# Antibody Fv variants against human PRELID2

Target, PRELI domain-containing protein 2 (PRELID2): MGVSVDVHQVYKYPFEQVVASFLRKYPNPMDKNVISVKIMEEKRDESTGVIYRKRIAICQNVVPEILRKSLSTLVILCWKKVSILKVPNIQLEEESWLNPRERNMAIRSHCLTWTQYASMKEESVFRESMENPNWTEFIQRGRISITGVGFLNCVLETFASTFLRQGAQKGIRIMEMLLKEQCGAPLAE

Starting Fv (each chain numbered sequentially; H: marks heavy, L: light, and target residues have no prefix): VH: QVQLQESGAGLVKPSETLSLTCGVAGGSFSDYYWSWIRQPPGKGLEWIGEIYKSGYTDYNPSLKSRVTISVDTSKSQFSLKLSSVTAADTAVYYCARGLTYYDWNDAFDIWGQGTLVTVSS VL: DIQMTQSPSILSASVGDRVTITCRASQSISSWLAWYQQKPGKAPTLVIYKASSLESGVPSRFSGTESGTEFTLTISSLQPDDFATYYCQQADSWPLTFGQGTKLEIK

The predicted pose of the binder on its target:
Amino acid sequence: MGVSVDVHQVYKYPFEQVVASFLRKYPNPMDKNVISVKIMEEKRDESTGVIYRKRIAICQNVVPEILRKSLSTLVILCWKKVSILKVPNIQLEEESWLNPRERNMAIRSHCLTWTQYASMKEESVFRESMENPNWTEFIQRGRISITGVGFLNCVLETFASTFLRQGAQKGIRIMEMLLKEQCGAPLAE
Amino acid sequence: QVQLQESGAGLVKPSETLSLTCGVAGGSFSDYYWSWIRQPPGKGLEWIGEIYKSGYTDYNPSLKSRVTISVDTSKSQFSLKLSSVTAADTAVYYCARGLTYYDWNDAFDIWGQGTLVTVSS
Amino acid sequence: DIQMTQSPSILSASVGDRVTITCRASQSISSWLAWYQQKPGKAPTLVIYKASSLESGVPSRFSGTESGTEFTLTISSLQPDDFATYYCQQADSWPLTFGQGTKLEIK
Repeated sequence: MGVSVDVHQVYKYPFEQVVASFLRKYPNPMDKNVISVKIMEEKRDESTGVIYRKRIAICQNVVPEILRKSLSTLVILCWKKVSILKVPNIQLEEESWLNPRERNMAIRSHCLTWTQYASMKEESVFRESMENPNWTEFIQRGRISITGVGFLNCVLETFASTFLRQGAQKGIRIMEMLLKEQCGAPLAE
Repeated sequence: QVQLQESGAGLVKPSETLSLTCGVAGGSFSDYYWSWIRQPPGKGLEWIGEIYKSGYTDYNPSLKSRVTISVDTSKSQFSLKLSSVTAADTAVYYCARGLTYYDWNDAFDIWGQGTLVTVSS
Repeated sequence: DIQMTQSPSILSASVGDRVTITCRASQSISSWLAWYQQKPGKAPTLVIYKASSLESGVPSRFSGTESGTEFTLTISSLQPDDFATYYCQQADSWPLTFGQGTKLEIK
């Protein structure tokens, strides 16, 4: 059992502008849950021009806050019995492959925290839109599955799914702000 | 050319653990998801789970309580353990590579030859 | 889980025929569908990914199309090497799931 969250967005800006804004997205005052982002590795393949980057993000663990606000006795008992949910920070590994020649970028993210109980991955692509070469298509799929807490797995998956969906929407809003500030009004065609 | 080769015991007794290893030769290990997929004789295909170089795993919920997939990046190998087997676990077991990150979909472009594992007393 | 239903289960055809195999998803899977060919005693091989993209090395007589939740694999002029079992597989949601297969036999 697990849940999937899908996002599809078209930014009305060229690929290069969208990528430039994405690379400047953090740190960003509008996303206070992301505490730090550190580049761990960067490589360029000279034959293809592909730029690989590995980053580690440290994010605030908001799961205890969500559970604490719940009035459900079952949810509160789950939180009190699973010590891993009390870890103060969540570590995410992000890898990216930027291909300037083909005008696409692929991104993979995995959660490094909670691996004993949870599998969480996210895959994203930025690419030139087929509708308009001056626009950029963004496609993202997130997947999470939780085991090891018995019948509460479904409840925790629902909270995590909501968190992933809200994070994706916040990321889109940050991107639109950065694009407007740096590049002006969206391109219409 | 990238090649995948399954290895392990072809006969396993009920209630014991099935254990297989997939060796990856002739290409990069590090940028792909690696999967186990099985096929009972004369039947269709079932995805078991996947692993990434970081140790990230995800499993088919129907098998998750009994499955462990592990990776040894220094040997370009990944492995499958399936505990508490029954006759229903008799199948050909394949290892497979997911598509490159450029095509970003969970199709399998390279498969091992497959190995039959029979669960019998 | 997303159920993938293939039709027909068995298809008899002659060399040179145009054949069509259909796969229907129990819900929308966008274009996240792959087709595999499997010969007896052999592993599956990828034919089509992303509903319509031809895998490298696969002959151009193979093609894939989609309409809503229905996906079609077409072989425009059947060759002797094409007699096999064909599986579709969705990649939209986890767990990944396969159709039950279509056996393409010589008439």

All structures and binding outcomes here were predicted by computation, and none came from an assay.

## CDR-H3 against the target's strands

With H:W104Y, predicted binding weakened relative to the starting design, the first parent. H:Trp104 had rested against Val125 and Ile139. Tyrosine kept both contacts and added hydrogen bonds to Arg127 and, through backbone, Arg141, while H:Asp106 traded its salt bridge with Arg141 for bridges with Lys121 and Arg143. These contacts did not readily explain the decline.

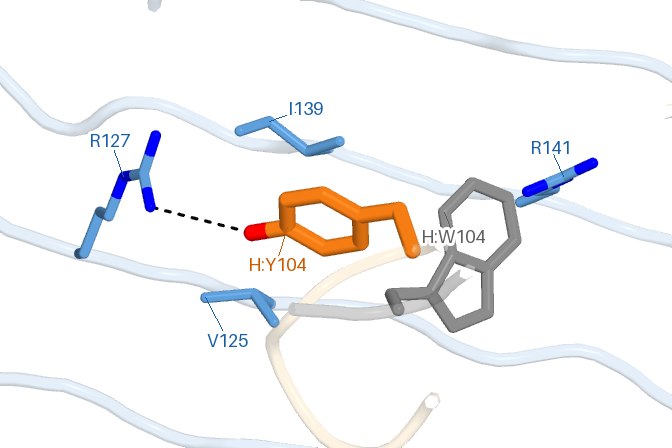
H:W104Y near Val125, Arg127, Ile139 and Arg141, with the old binder overlaid on the new pose, the old side chain gray, the new one orange and target residues blue. Dashes in these pictures mark polar contacts in a single prediction; a bond that most other predictions lack is treated as absent in the text.

Grafting H:D106Y onto the parent greatly loosened its predicted grip. The aspartate had paired with Arg141, whereas the tyrosine variant could not be placed reliably on the target. Lost charge, added bulk or both may have been responsible.

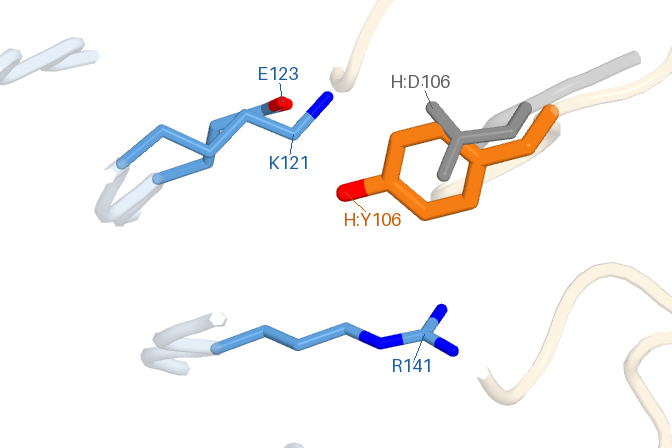
H:D106Y with target residues Lys121, Glu123 and Arg141.

Our model estimated that H:W104F boosted binding substantially, and this variant became the parent. Phenylalanine retained tryptophan's contacts with Val125 and Ile139 and also lay against Glu123, Ser124 and Arg141. The site seemed to prefer a compact, wholly nonpolar ring: tryptophan is larger, and tyrosine's hydroxyl can be costly to remove from water.

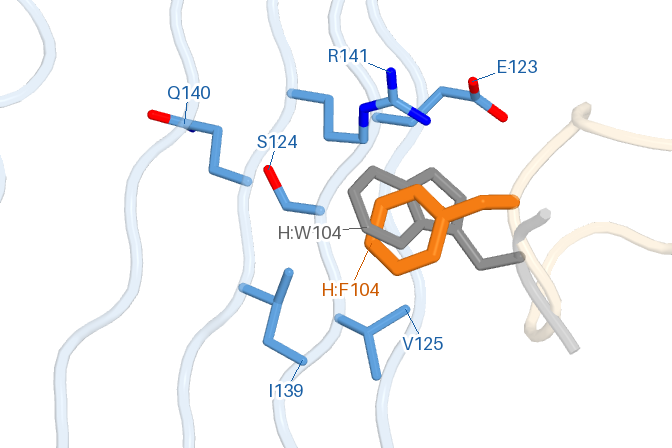
H:W104F among target residues Glu123, Ser124, Val125, Ile139 and Arg141.

## CDR-H1 and CDR-H2

As a variant of the new parent, H:D31K was predicted to be a much weaker binder. H:Asp31 had made a backbone hydrogen bond to Arg108; with lysine, no dependable binding arrangement emerged. A backbone bond says little about side-chain preference, though a positive charge near that arginine was plausibly unfavorable.

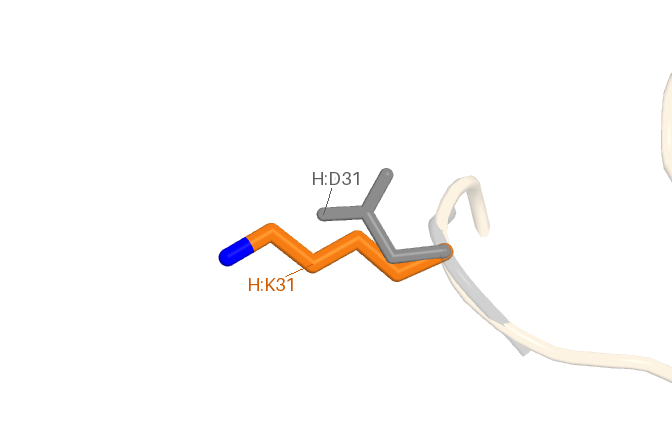
H:D31K, with the old binder overlaid on the new pose.

All told, the H:D58E variant bound far more weakly in the model. H:Asp58 had sat against Ser119, and the glutamate variant's position was uncertain. Since the charge was preserved, the extra methylene may have spoiled a close fit.

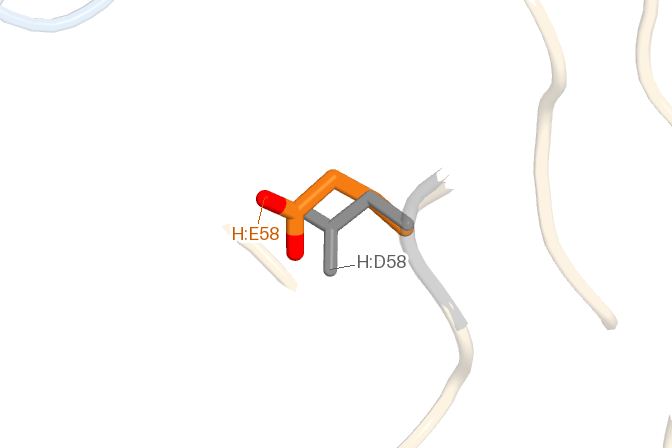
H:D58E, with the old binder superimposed on the new pose.

With H:Y52T, computed binding fell sharply. The tyrosine had hydrogen-bonded to Glu95 and lain across Glu95, Arg108 and His110. Threonine gave no trustworthy pose. It also carries a hydroxyl, but probably lacked the reach and flat surface to cover those residues.

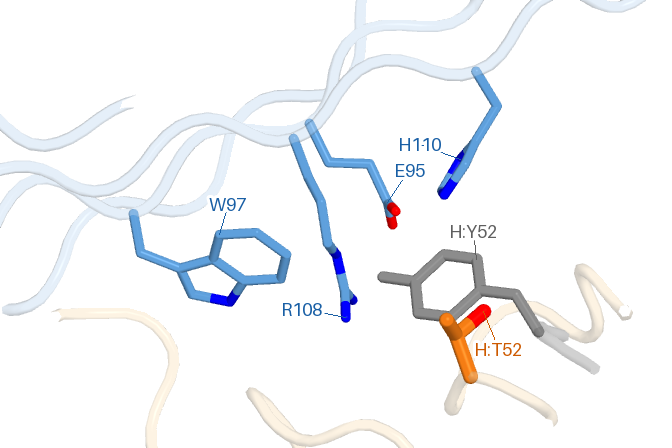
H:Y52T with target residues Glu95, Trp97, Arg108 and His110.

## Around the target's Lys121 and Arg143

Adding H:N105E + H:D106Q to the parent was predicted to loosen its hold severely. H:Asn105 had made a backbone hydrogen bond to Glu123, and H:Asp106 had bridged to Arg141 despite lying near that same glutamate. The variant's contacts could not be established. Removing the bridging charge or putting a new acid beside Glu123 could each have hurt.

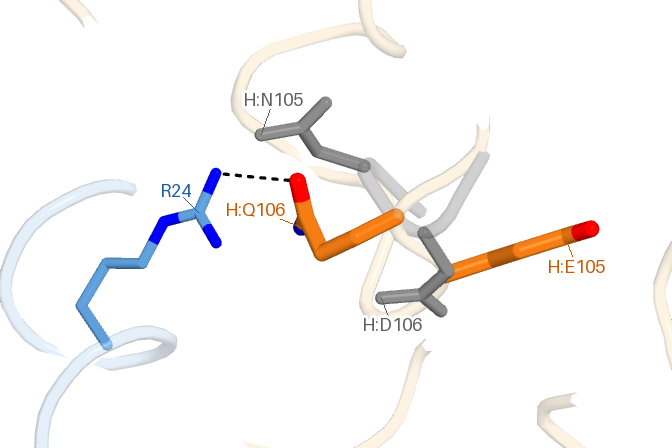
H:N105E + H:D106Q with target residue Arg24, the old binder overlaid on the new pose.

The model estimated that H:N105S + L:A91Y strengthened binding, and both edits passed into the parent. Serine kept the backbone bond to Glu123 and added hydrogen bonds to Lys121 and Glu123. L:Tyr91 made the same backbone bonds to Arg141 and Arg143 as alanine had, and H:Tyr102 gained a hydrogen bond to the target's Asn104. The small hydroxyl seemed well suited to its charged neighbors, but neither edit was tested alone.

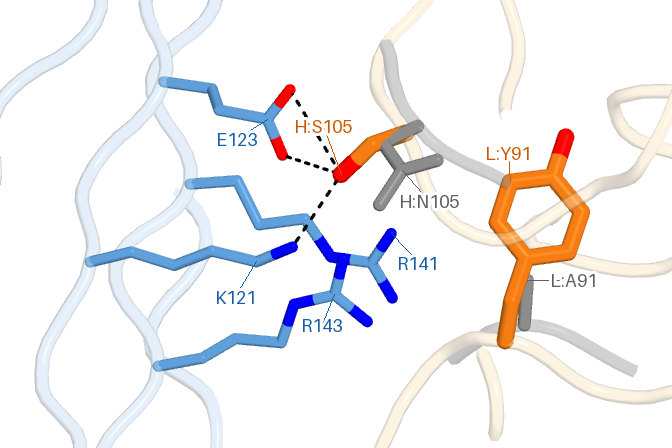
H:N105S + L:A91Y with target residues Lys121, Glu123, Arg141 and Arg143.

Compared with that parent, H:D58K + L:Y91A was a far weaker predicted binder. H:Asp58 had touched and hydrogen-bonded to Ser119, while L:Tyr91 had made its two backbone bonds. The variant found no reliable placement. The earlier glutamate result cast suspicion on the lysine, although the return to alanine could also have contributed.

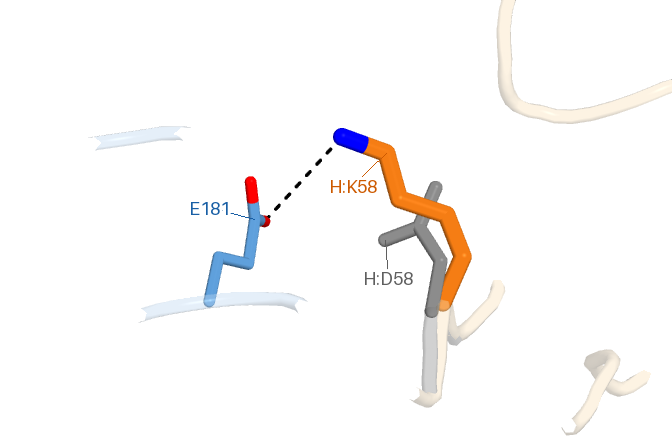
H:D58K with target residue Glu181, the old binder overlaid on the new pose.

Overall, H:D106Y, now made in this parent, was again computed to bind much more weakly. Here the aspartate had formed salt bridges with Lys121 and Arg143 and rested against the latter; tyrosine left the pose unresolved. The aspartate's partners had changed between parents, but the preference for a small acid beside these basic residues apparently had not.

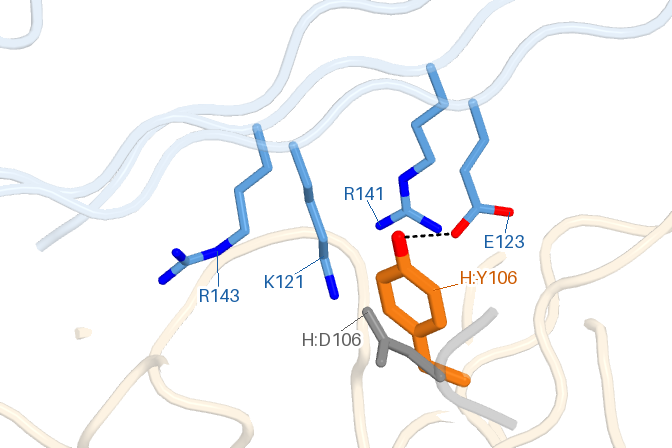
H:D106Y with target residues Lys121, Glu123, Arg141 and Arg143.

## CDR-L3 and the target's N-terminus

With L:W94T, modelled binding dropped steeply. The tryptophan had contacted Ser119, Lys121, Arg143, Ile144 and Ser145, and its backbone had bonded to that of Gly2. The threonine variant could not be positioned with confidence, perhaps because so short a side chain left that surface uncovered.

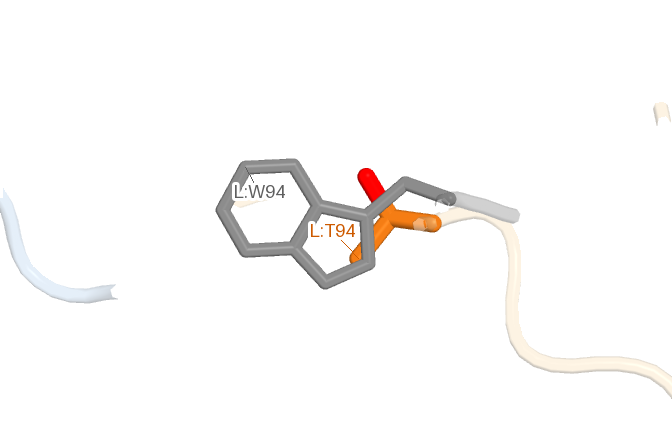
L:W94T, with the old binder laid onto the new pose.

Grafting L:W94Y onto the parent slightly improved its predicted grip, and the edit was carried forward. Tyrosine kept the Gly2 bond and the packing against Lys121, Arg143 and Ser145, gave up Ser119 and Ile144, and added a hydrogen bond to Lys121. Elsewhere, H:Asp58 gained a hydrogen bond to Ser145, and L:Ser93 one to Ser4. An aromatic ring seemed to be the main need, with the new polar contacts perhaps offsetting the smaller footprint.

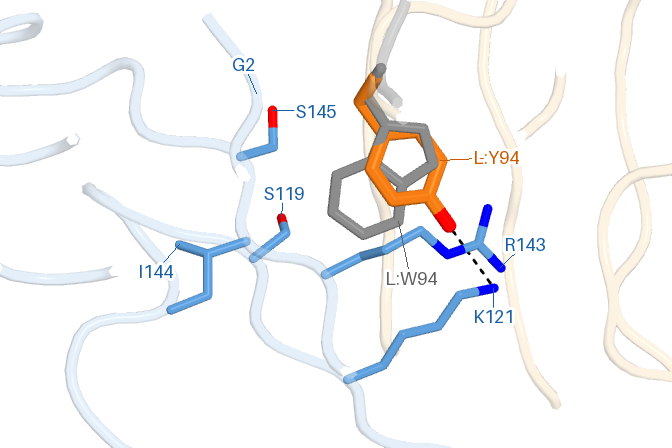
L:W94Y with target residues Gly2, Ser119, Lys121, Arg143, Ile144 and Ser145.

## Heavy-chain tyrosines beside the target's His110

Our model estimated that H:Y33H greatly diminished binding. The tyrosine had spanned Arg108, His110 and Lys121 and hydrogen-bonded to His110. Histidine yielded no convincing arrangement, suggesting that a shorter, more polar ring could not do the same work.

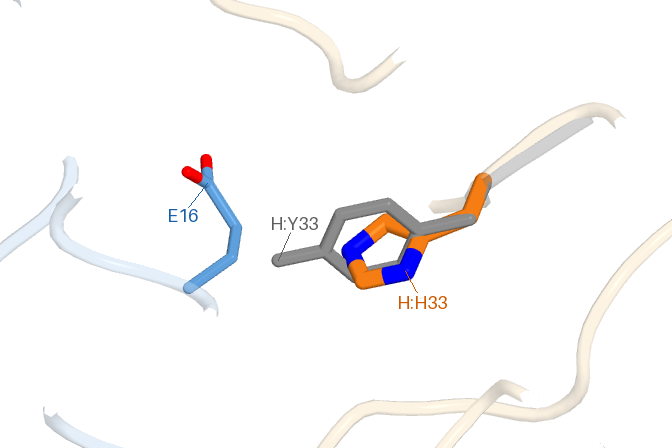
H:Y33H with target residue Glu16, the old binder overlaid on the new pose.

As a variant of the parent, H:Y56Q was predicted to bind about equally well, and it was not adopted. Tyrosine had leaned on His110, Ser119 and Lys121; glutamine touched His110 and hydrogen-bonded to Ser119. H:Asp58 gained a hydrogen bond to Ser119 and a salt bridge with Lys121, while H:Tyr33 and H:Tyr52 lost contact with His110. The gains and losses may have roughly cancelled.

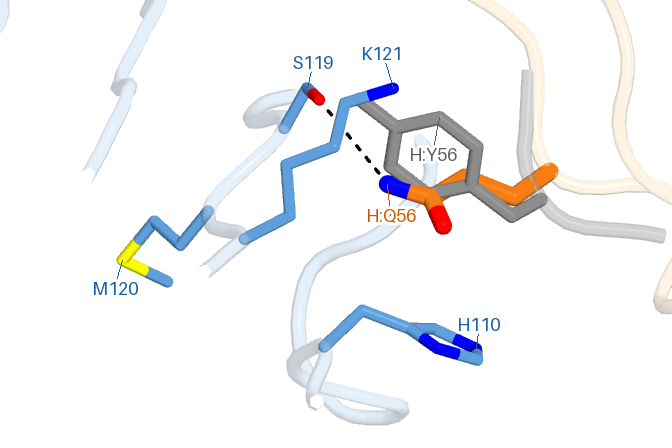
H:Y56Q with target residues His110, Ser119, Met120 and Lys121.

## The whole interface

The best design carried H:W104F + H:N105S + L:A91Y + L:W94Y. It had a confidently modelled interface and was predicted to bind far better than the start.

Final Fv: VH: QVQLQESGAGLVKPSETLSLTCGVAGGSFSDYYWSWIRQPPGKGLEWIGEIYKSGYTDYNPSLKSRVTISVDTSKSQFSLKLSSVTAADTAVYYCARGLTYYDFSDAFDIWGQGTLVTVSS VL: DIQMTQSPSILSASVGDRVTITCRASQSISSWLAWYQQKPGKAPTLVIYKASSLESGVPSRFSGTESGTEFTLTISSLQPDDFATYYCQQYDSYPLTFGQGTKLEIK

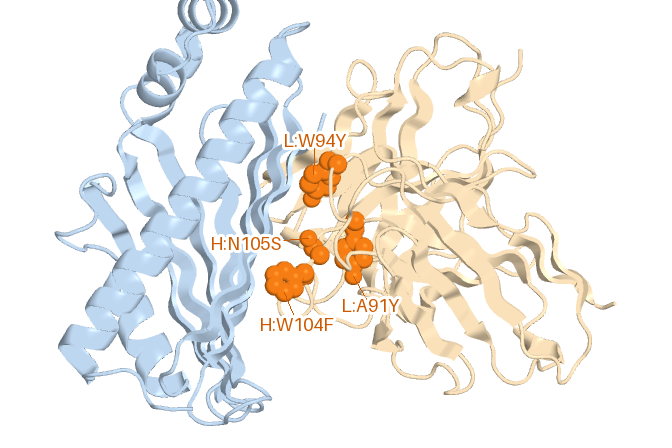
The final complex, with the target pale blue, the binder pale orange and side chains that differ from the start as orange spheres.

The predictions favored aromatic rings laid across the target's strands: phenylalanine at H:104 against Val125 and Ile139, tyrosines at H:33 and H:52 over Arg108 and His110, and tyrosine, narrowly ahead of tryptophan, at L:94 against Lys121 and Arg143. They also favored short acids, with H:Asp106 beside Lys121 and Arg143, H:Asp58 beside Ser119, and aspartate over lysine at H:31. H:Ser105 and L:Tyr91 were supported only as a pair, while H:56 accepted either tyrosine or glutamine.

They disfavored replacing the rings at H:52 or L:94 with threonine, using histidine at H:33, adding a hydroxyl to H:Phe104, lengthening H:Asp58, and giving up the negative charge at H:31 or H:106.